We start with a 69-residue minibinder that rests its second and third helices, and the loop between them, against 50S ribosomal protein L7 from Bacillota.

Here is the target: MMDRALYYLALARKAGFAELGEEPVGAAARAGHARLIVVASDASDHTWRRAKSFVAGTQQQLIRWPYSKDETGMAIGRTSLAVAAITDAGIAKSLVEALGDNRYQAVMAVLEEKAAQLKLRQKEAKAHQRNKRQGKHKPSK

And here is the starting binder: MSEYELTEEERRELERIYREAGDPELAELYDIYRMAKEHPDLSPEVIRRLVRRLREGLEEYREARRRAA

The two are predicted to dock like this:
Amino acid sequence: MMDRALYYLALARKAGFAELGEEPVGAAARAGHARLIVVASDASDHTWRRAKSFVAGTQQQLIRWPYSKDETGMAIGRTSLAVAAITDAGIAKSLVEALGDNRYQAVMAVLEEKAAQLKLRQKEAKAHQRNKRQGKHKPSK
Amino acid sequence: MSEYELTEEERRELERIYREAGDPELAELYDIYRMAKEHPDLSPEVIRRLVRRLREGLEEYREARRRAA
Repeated sequence: MMDRALYYLALARKAGFAELGEEPVGAAARAGHARLIVVASDASDHTWRRAKSFVAGTQQQLIRWPYSKDETGMAIGRTSLAVAAITDAGIAKSLVEALGDNRYQAVMAVLEEKAAQLKLRQKEAKAHQRNKRQGKHKPSK
Repeated sequence: MSEYELTEEERRELERIYREAGDPELAELYDIYRMAKEHPDLSPEVIRRLVRRLREGLEEYREARRRAA
């Protein structure tokens, strides 16, 4: 059974909300899309410093999570993976919540805010969609 | 056909593929979808993308079986 945080990385990848490896993560971060970057527990200091530079001066979040490169890679069908980005705020929030570790509280606070903004926009979009359907009453067949 | 839910027929077919290990990538995607559907905090956009990918994979699976028959 895979740990829940690893499942959220796998979910993000399958839904198209993950970038894998330093170059794709860096590209996502430059575009402002890397809601959360995770760095494997045994990734090099160079990798960690590079990940910090990706988010410097932005609200994009970064953690070193408790899974090795091998464990991180296995979650997404690779031999090894040192760094990944999650580009969806809801998945990112759920991932950090699943880790359940107080060391991530500052990161969690930002992700909670971003996920709440996403939910509000989705609720407003559903309300508009429902109003359109009610306002466009079709005759019964 | 809902963008957010598999039909009963689709679900039954994916369950069979999962049990038979007929398409390991599709089976993995189906397992992820089941986990996501049970999670209360995931956005509808996540679910919609998973359903879309499952339908694409299911169509490819069906085509492969037709050519093998």

The binder's second helix covers target Tyr7, Leu11 and Lys14. Its loop reaches target Tyr8, Ile91, Lys93 and Lys119, and its third helix lies across the target's stretch from Lys14 to Phe17. All the structures and effects we discuss come from computation, with nothing measured in the lab.

Our first trial changes binder Arg53 to Met, and computed binding goes down. From the third helix, arginine leans on target Lys14 and hydrogen-bonds to its backbone. Methionine's side chain cannot donate that bond, which may matter, though the variant cannot be placed reliably.

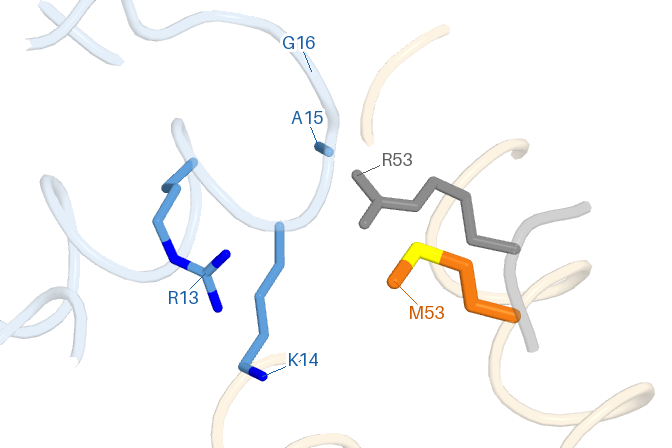
Binder Arg53 to Met, with the old side chain gray, the new one orange, and target Arg13 through Gly16 blue. Only one of the repeated predictions is pictured each time, with dashes for its possible hydrogen bonds; a bond that most other predictions lack is treated as absent in the text.

Changing binder Ala36 to Val also lowers computed binding. This second-helix alanine just grazes target Leu11. The new arrangement is uncertain, but a branched valine may crowd the spot or suit the helix less well.

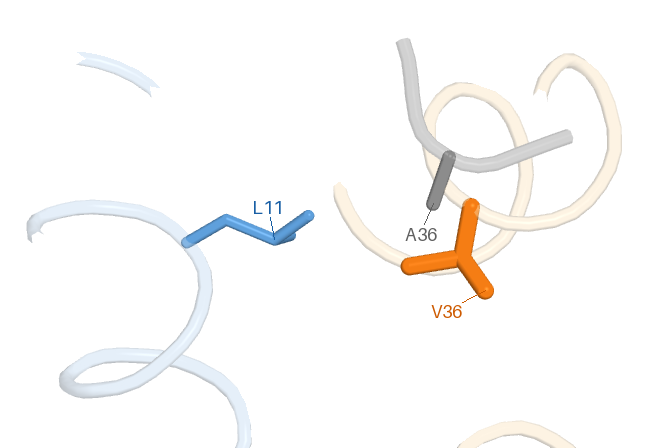
Binder Ala36 to Val, beside target Leu11.

Next, binder Leu42 to Val comes with Leu50 to Phe, and computed binding falls. The loop leucine sits against target Ile91, the third-helix leucine against target Lys14 and Ala15. Both replacements remain hydrophobic, suggesting a problem of shape, but we have no dependable structure and cannot separate them.

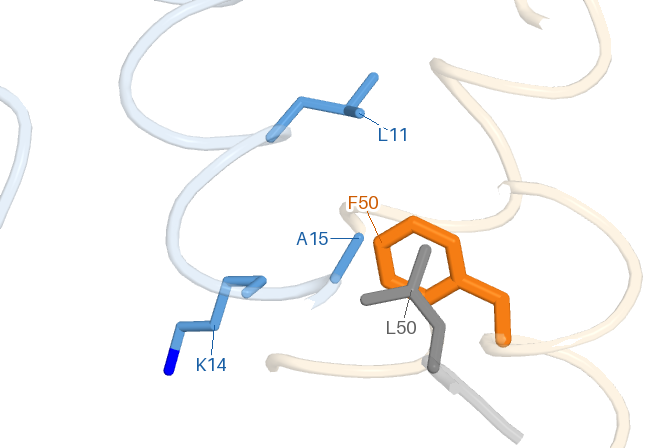
Binder Leu50 to Phe, near target Leu11, Lys14 and Ala15.

With binder Leu50 to Arg alone, computed binding goes down. No clear placement emerges, but trading leucine's nonpolar contact for a positive charge beside target Lys14 is plausibly unfavorable.

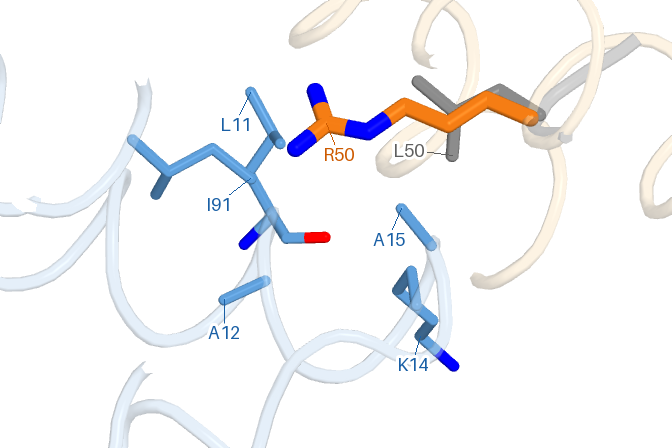
Binder Leu50 to Arg, overlaid on the earlier pose near target Leu11, Lys14 and Ala15.

Now we change binder Met35 to Phe, and computed binding goes up. Methionine, on the second helix, touches target Tyr7, whereas phenylalanine also reaches Tyr8 and Leu11. A broad ring seems to cover this aromatic, hydrophobic patch more fully. This becomes the best design so far.

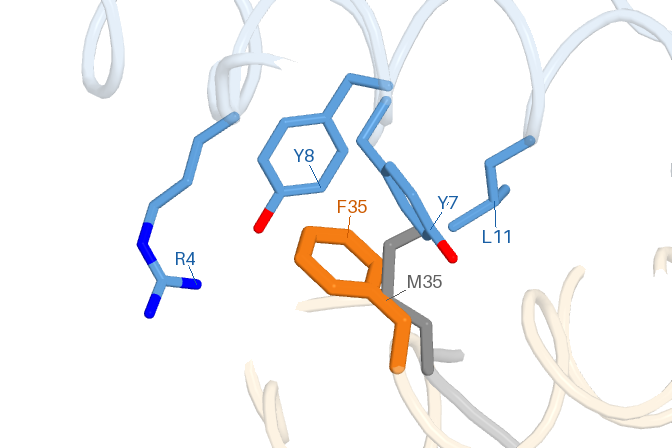
Binder Met35 to Phe, among target Arg4, Tyr7, Tyr8 and Leu11.

Taking that binder Phe35 to Tyr sends computed binding down. The ring keeps the same neighbors, while elsewhere binder Arg49 loses its hydrogen bond to the backbone of target Ala15. The local contacts do not explain the hydroxyl's cost. Phenylalanine stays.

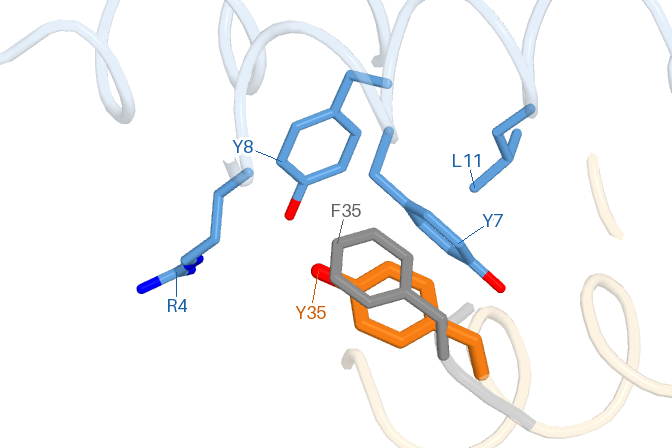
Binder Phe35 to Tyr, among target Arg4, Tyr7, Tyr8 and Leu11.

Binder Asp31 to Arg leaves computed binding about level. On the second helix, aspartate hydrogen-bonds to target Tyr7, while arginine lies against it, so one contact may substitute for the other. We keep aspartate.

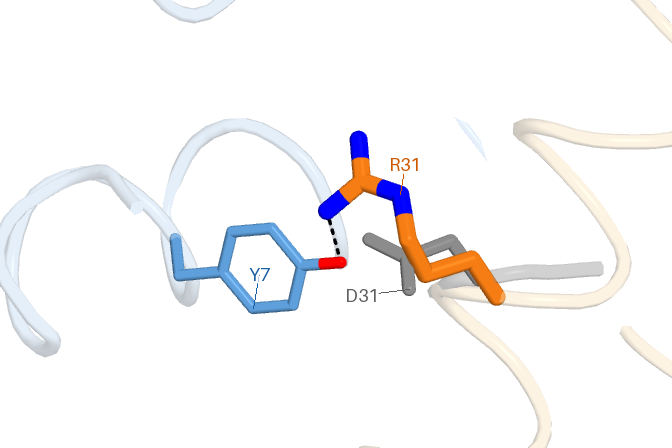
Binder Asp31 to Arg, beside target Tyr7.

When we change binder Asp31 to Val, computed binding drops sharply, and the complex is left uncertain. Valine has neither aspartate's ability to hydrogen-bond to target Tyr7 nor arginine's reach, which may account for the difference.

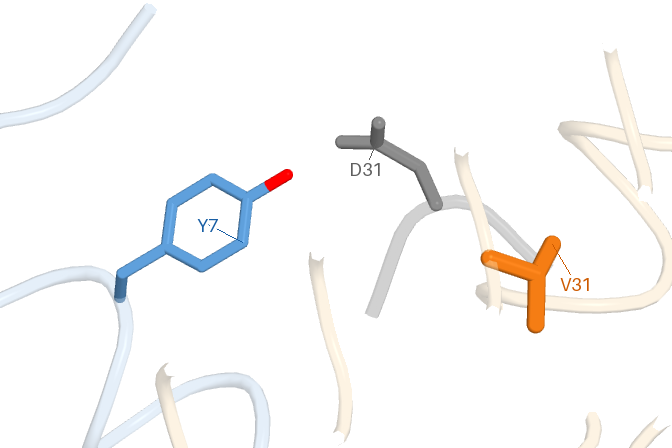
Binder Asp31 to Val, overlaid on the earlier pose beside target Tyr7.

Pairing binder Glu25 to Gly with Asp31 to Thr brings computed binding down. Position 25 loses its light touch on target Lys14, and threonine only brushes target Tyr7, without the hydrogen bond. Glycine may also loosen the second helix; either change could be responsible.

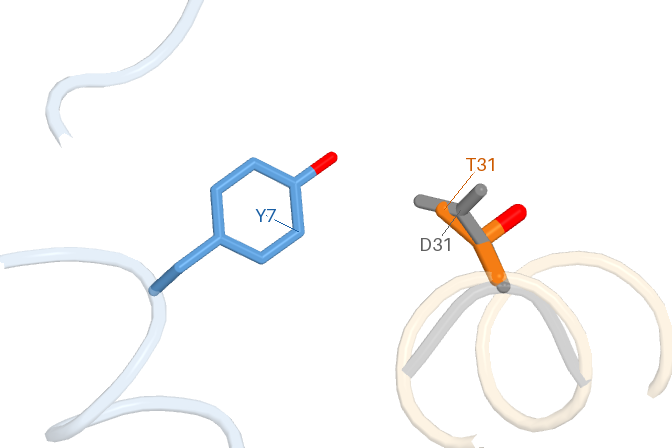
Binder Asp31 to Thr, beside target Tyr7.

The next trial combines binder His39 to Trp with Val46 to Tyr, and computed binding goes far down. The loop histidine hydrogen-bonds to target Arg4 and Tyr8, while the third-helix valine nestles against target Phe17 and Ile91. Either larger ring might not fit, though there is no trustworthy structure to check.

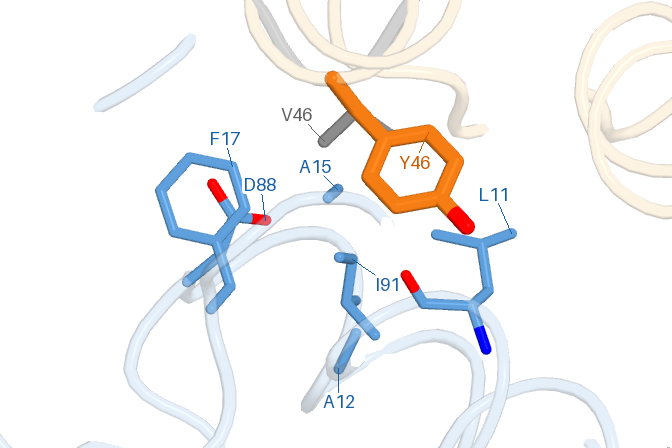
Binder Val46 to Tyr, overlaid on the earlier pose near target Leu11, Phe17 and Ile91.

For binder Leu29 to Glu with Ser43 to Asn, computed binding falls steeply. The second-helix leucine rests on target Lys14, and the loop serine skims target Asp88, Leu118 and Gln122. The variant's placement is unresolved, and the old contacts do not explain so large a loss.

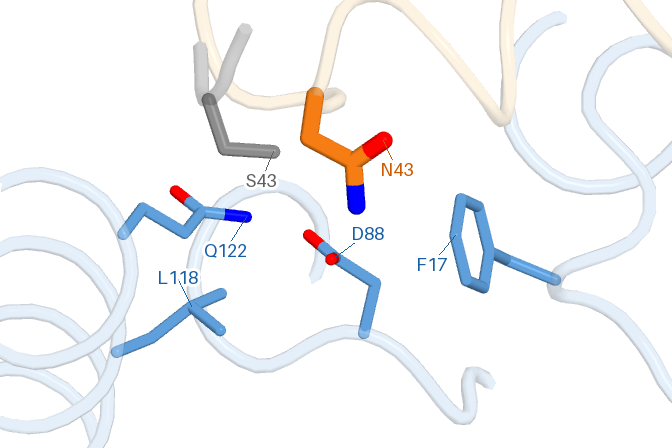
Binder Ser43 to Asn, overlaid on the earlier pose near target Asp88, Leu118 and Gln122.

For binder Leu29 to Asp with Ser43 to Asn, computed binding rises. Aspartate stays against target Lys14 and adds a salt bridge, while asparagine hydrogen-bonds to target Asp88 and Gln122. Binder Ala36 and Leu50 settle onto target Leu11, although binder Asp41 loses its bridge to target Lys93 and binder Arg53 its backbone bond to target Lys14.

Only position 29 distinguishes this from the previous trial, so side-chain length apparently matters there, even at equal charge. We cannot divide the gain between the two changes, and both enter the best design so far.

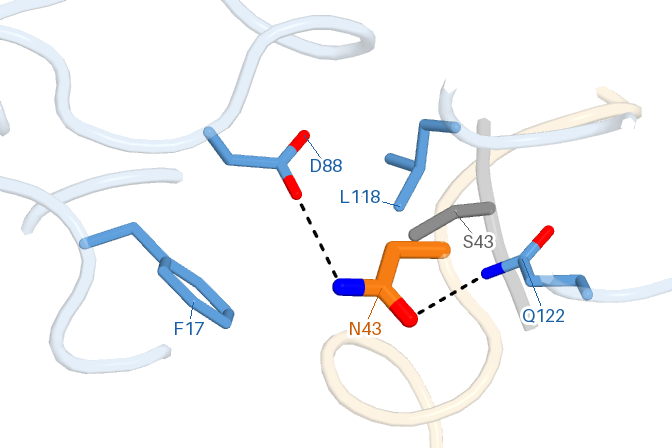
Binder Ser43 to Asn, near target Phe17, Asp88, Leu118 and Gln122.

Binder Glu28 to Pro together with Phe35 to Ser drives computed binding far down. We give up a salt bridge to target Lys14 and the ring covering target Tyr7, Tyr8 and Leu11. Proline may also distort the second helix, but no reliable arrangement is found.

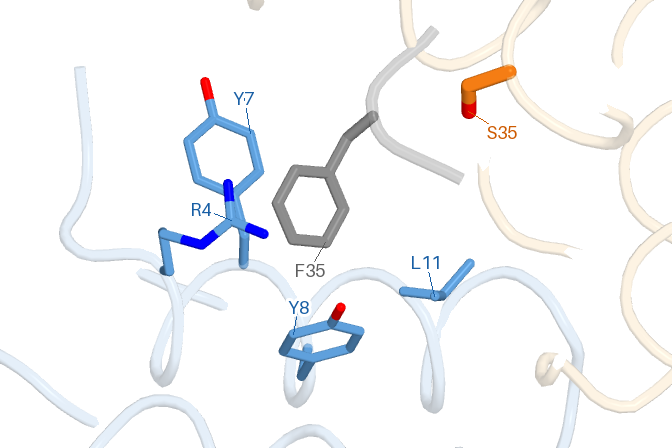
Binder Phe35 to Ser, overlaid on the earlier pose near target Tyr7, Tyr8 and Leu11.

On the third helix, we try binder Arg49 to Met with Arg53 to Pro, and computed binding plunges. Binder Arg49 hydrogen-bonds to the backbone of target Ala15 and Gly16, and binder Arg53 leans on target Lys14. With the new geometry in doubt, lost bonds and a proline-disrupted helix are both plausible causes.

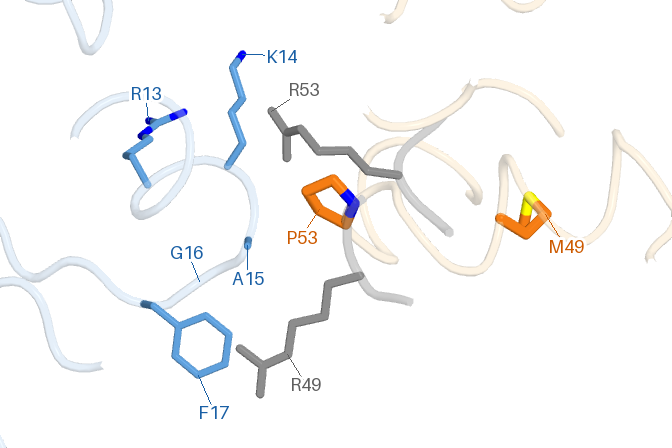
Binder Arg49 to Met and Arg53 to Pro, overlaid on the earlier pose along target Arg13 through Phe17.

Changing binder His39 to Asn sends computed binding far up. Histidine hydrogen-bonds to target Arg4 and Tyr8; asparagine keeps the bond to Tyr8 and exchanges Arg4 for target Ser94. Its compact amide links two target helices, which may seat the loop better. This is now the best design so far.

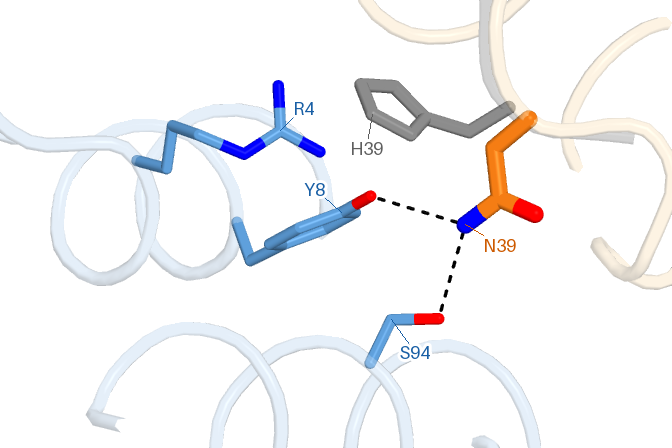
Binder His39 to Asn, among target Arg4, Tyr8 and Ser94.

With binder Val46 to Leu and Leu50 to Phe, computed binding goes down a long way. Position 46 loses target Leu11, and position 50 loses target Ala15. In the loop, binder Leu42 leaves target Ile91, and binder Asn43 leaves target Asp88 and Leu118. The added bulk may be propping the surfaces apart.

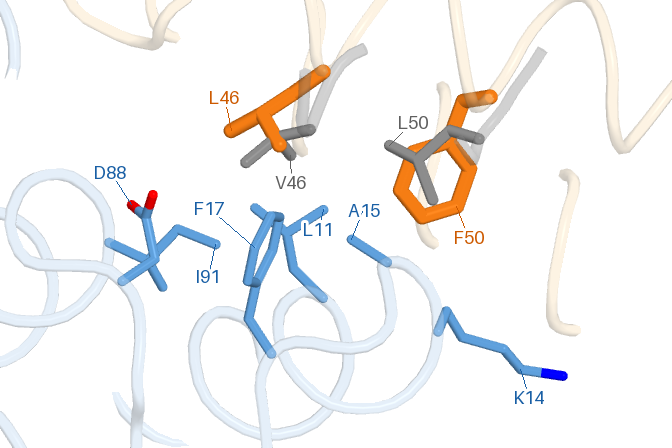
Binder Val46 to Leu and Leu50 to Phe, near target Leu11, Ala15, Phe17 and Ile91.

Combining binder Phe35 to Ser with Arg49 to Val cuts computed binding heavily. This removes both the ring now lying on target Arg4, Tyr7 and Tyr8 and the side chain bonding to the backbone of target Ala15 and Gly16. Either loss could matter, and how the variant sits is unclear.

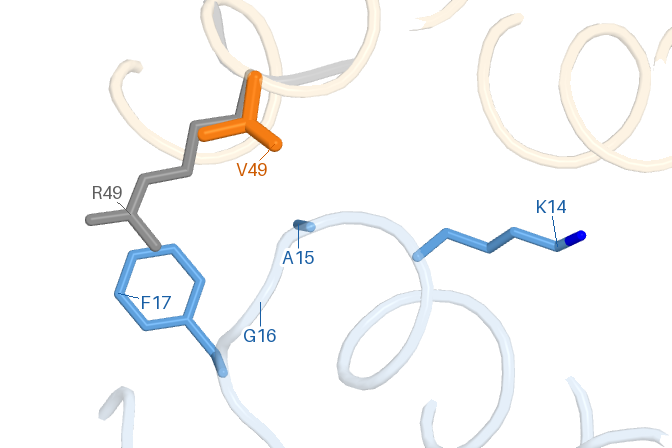
Binder Arg49 to Val, overlaid on the earlier pose along target Lys14 through Phe17.

After binder Asp41 to Ser, computed binding is essentially unchanged. The loop's salt bridge to target Lys119 dwindles to a faint contact, and binder Arg53 comes near the like-charged target Arg13. The bridge seems to contribute little, but the change is not carried forward.

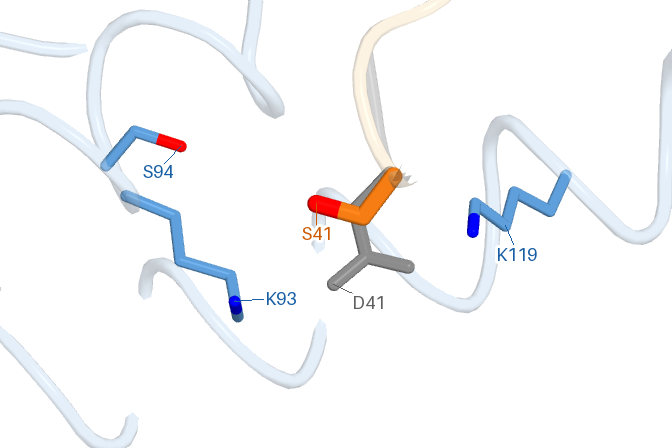
Binder Asp41 to Ser, near target Lys93, Ser94 and Lys119.

The best design overall carries Leu29 to Asp, Met35 to Phe, His39 to Asn and Ser43 to Asn. Its computed binding is far above the start's, and its interface is predicted with confidence.

Here is its sequence: MSEYELTEEERRELERIYREAGDPELAEDYDIYRFAKENPDLNPEVIRRLVRRLREGLEEYREARRRAA

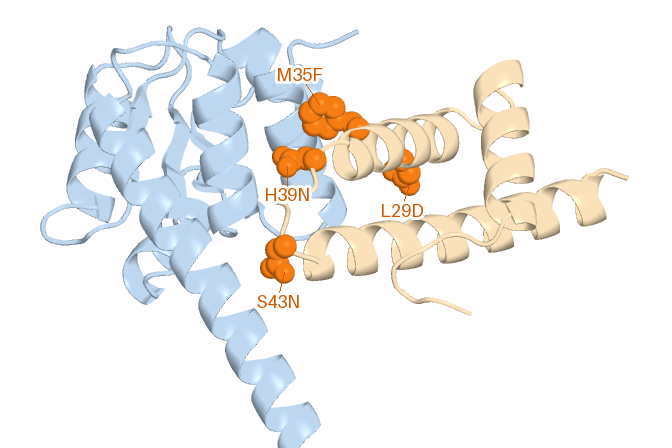
The whole final complex, with the target pale blue, the binder pale orange, and side chains that differ from the start as orange spheres.

So what does this target want? On the binder's second helix, the predictions favor Phe35 over target Tyr7 and Tyr8, with binder Ile32 and a small Ala36 against target Leu11. Binder Glu28 and Asp29 offer negative charge to target Lys14, and position 31 does best with a side chain that engages target Tyr7. In the loop, they favor small amides: binder Asn39 linking target Tyr8 and Ser94 and, though never tried alone, binder Asn43 linking target Asp88 and Gln122. Modest aliphatic side chains at binder positions 42, 46 and 50 cover target Leu11, Ala15, Phe17 and Ile91, while binder Arg49 bonds to the target's backbone and arginine is preferred at 53.

The predictions argue against extra bulk at binder positions 36, 46 and 50, positive charge at 50, tyrosine at 35, valine at 31 and glutamate at 29. They also disfavor proline in the contacting helices and stripping away binder Phe35 or Arg49, although those warnings, like that about larger residues at 46 and phenylalanine at 50, rest on paired changes.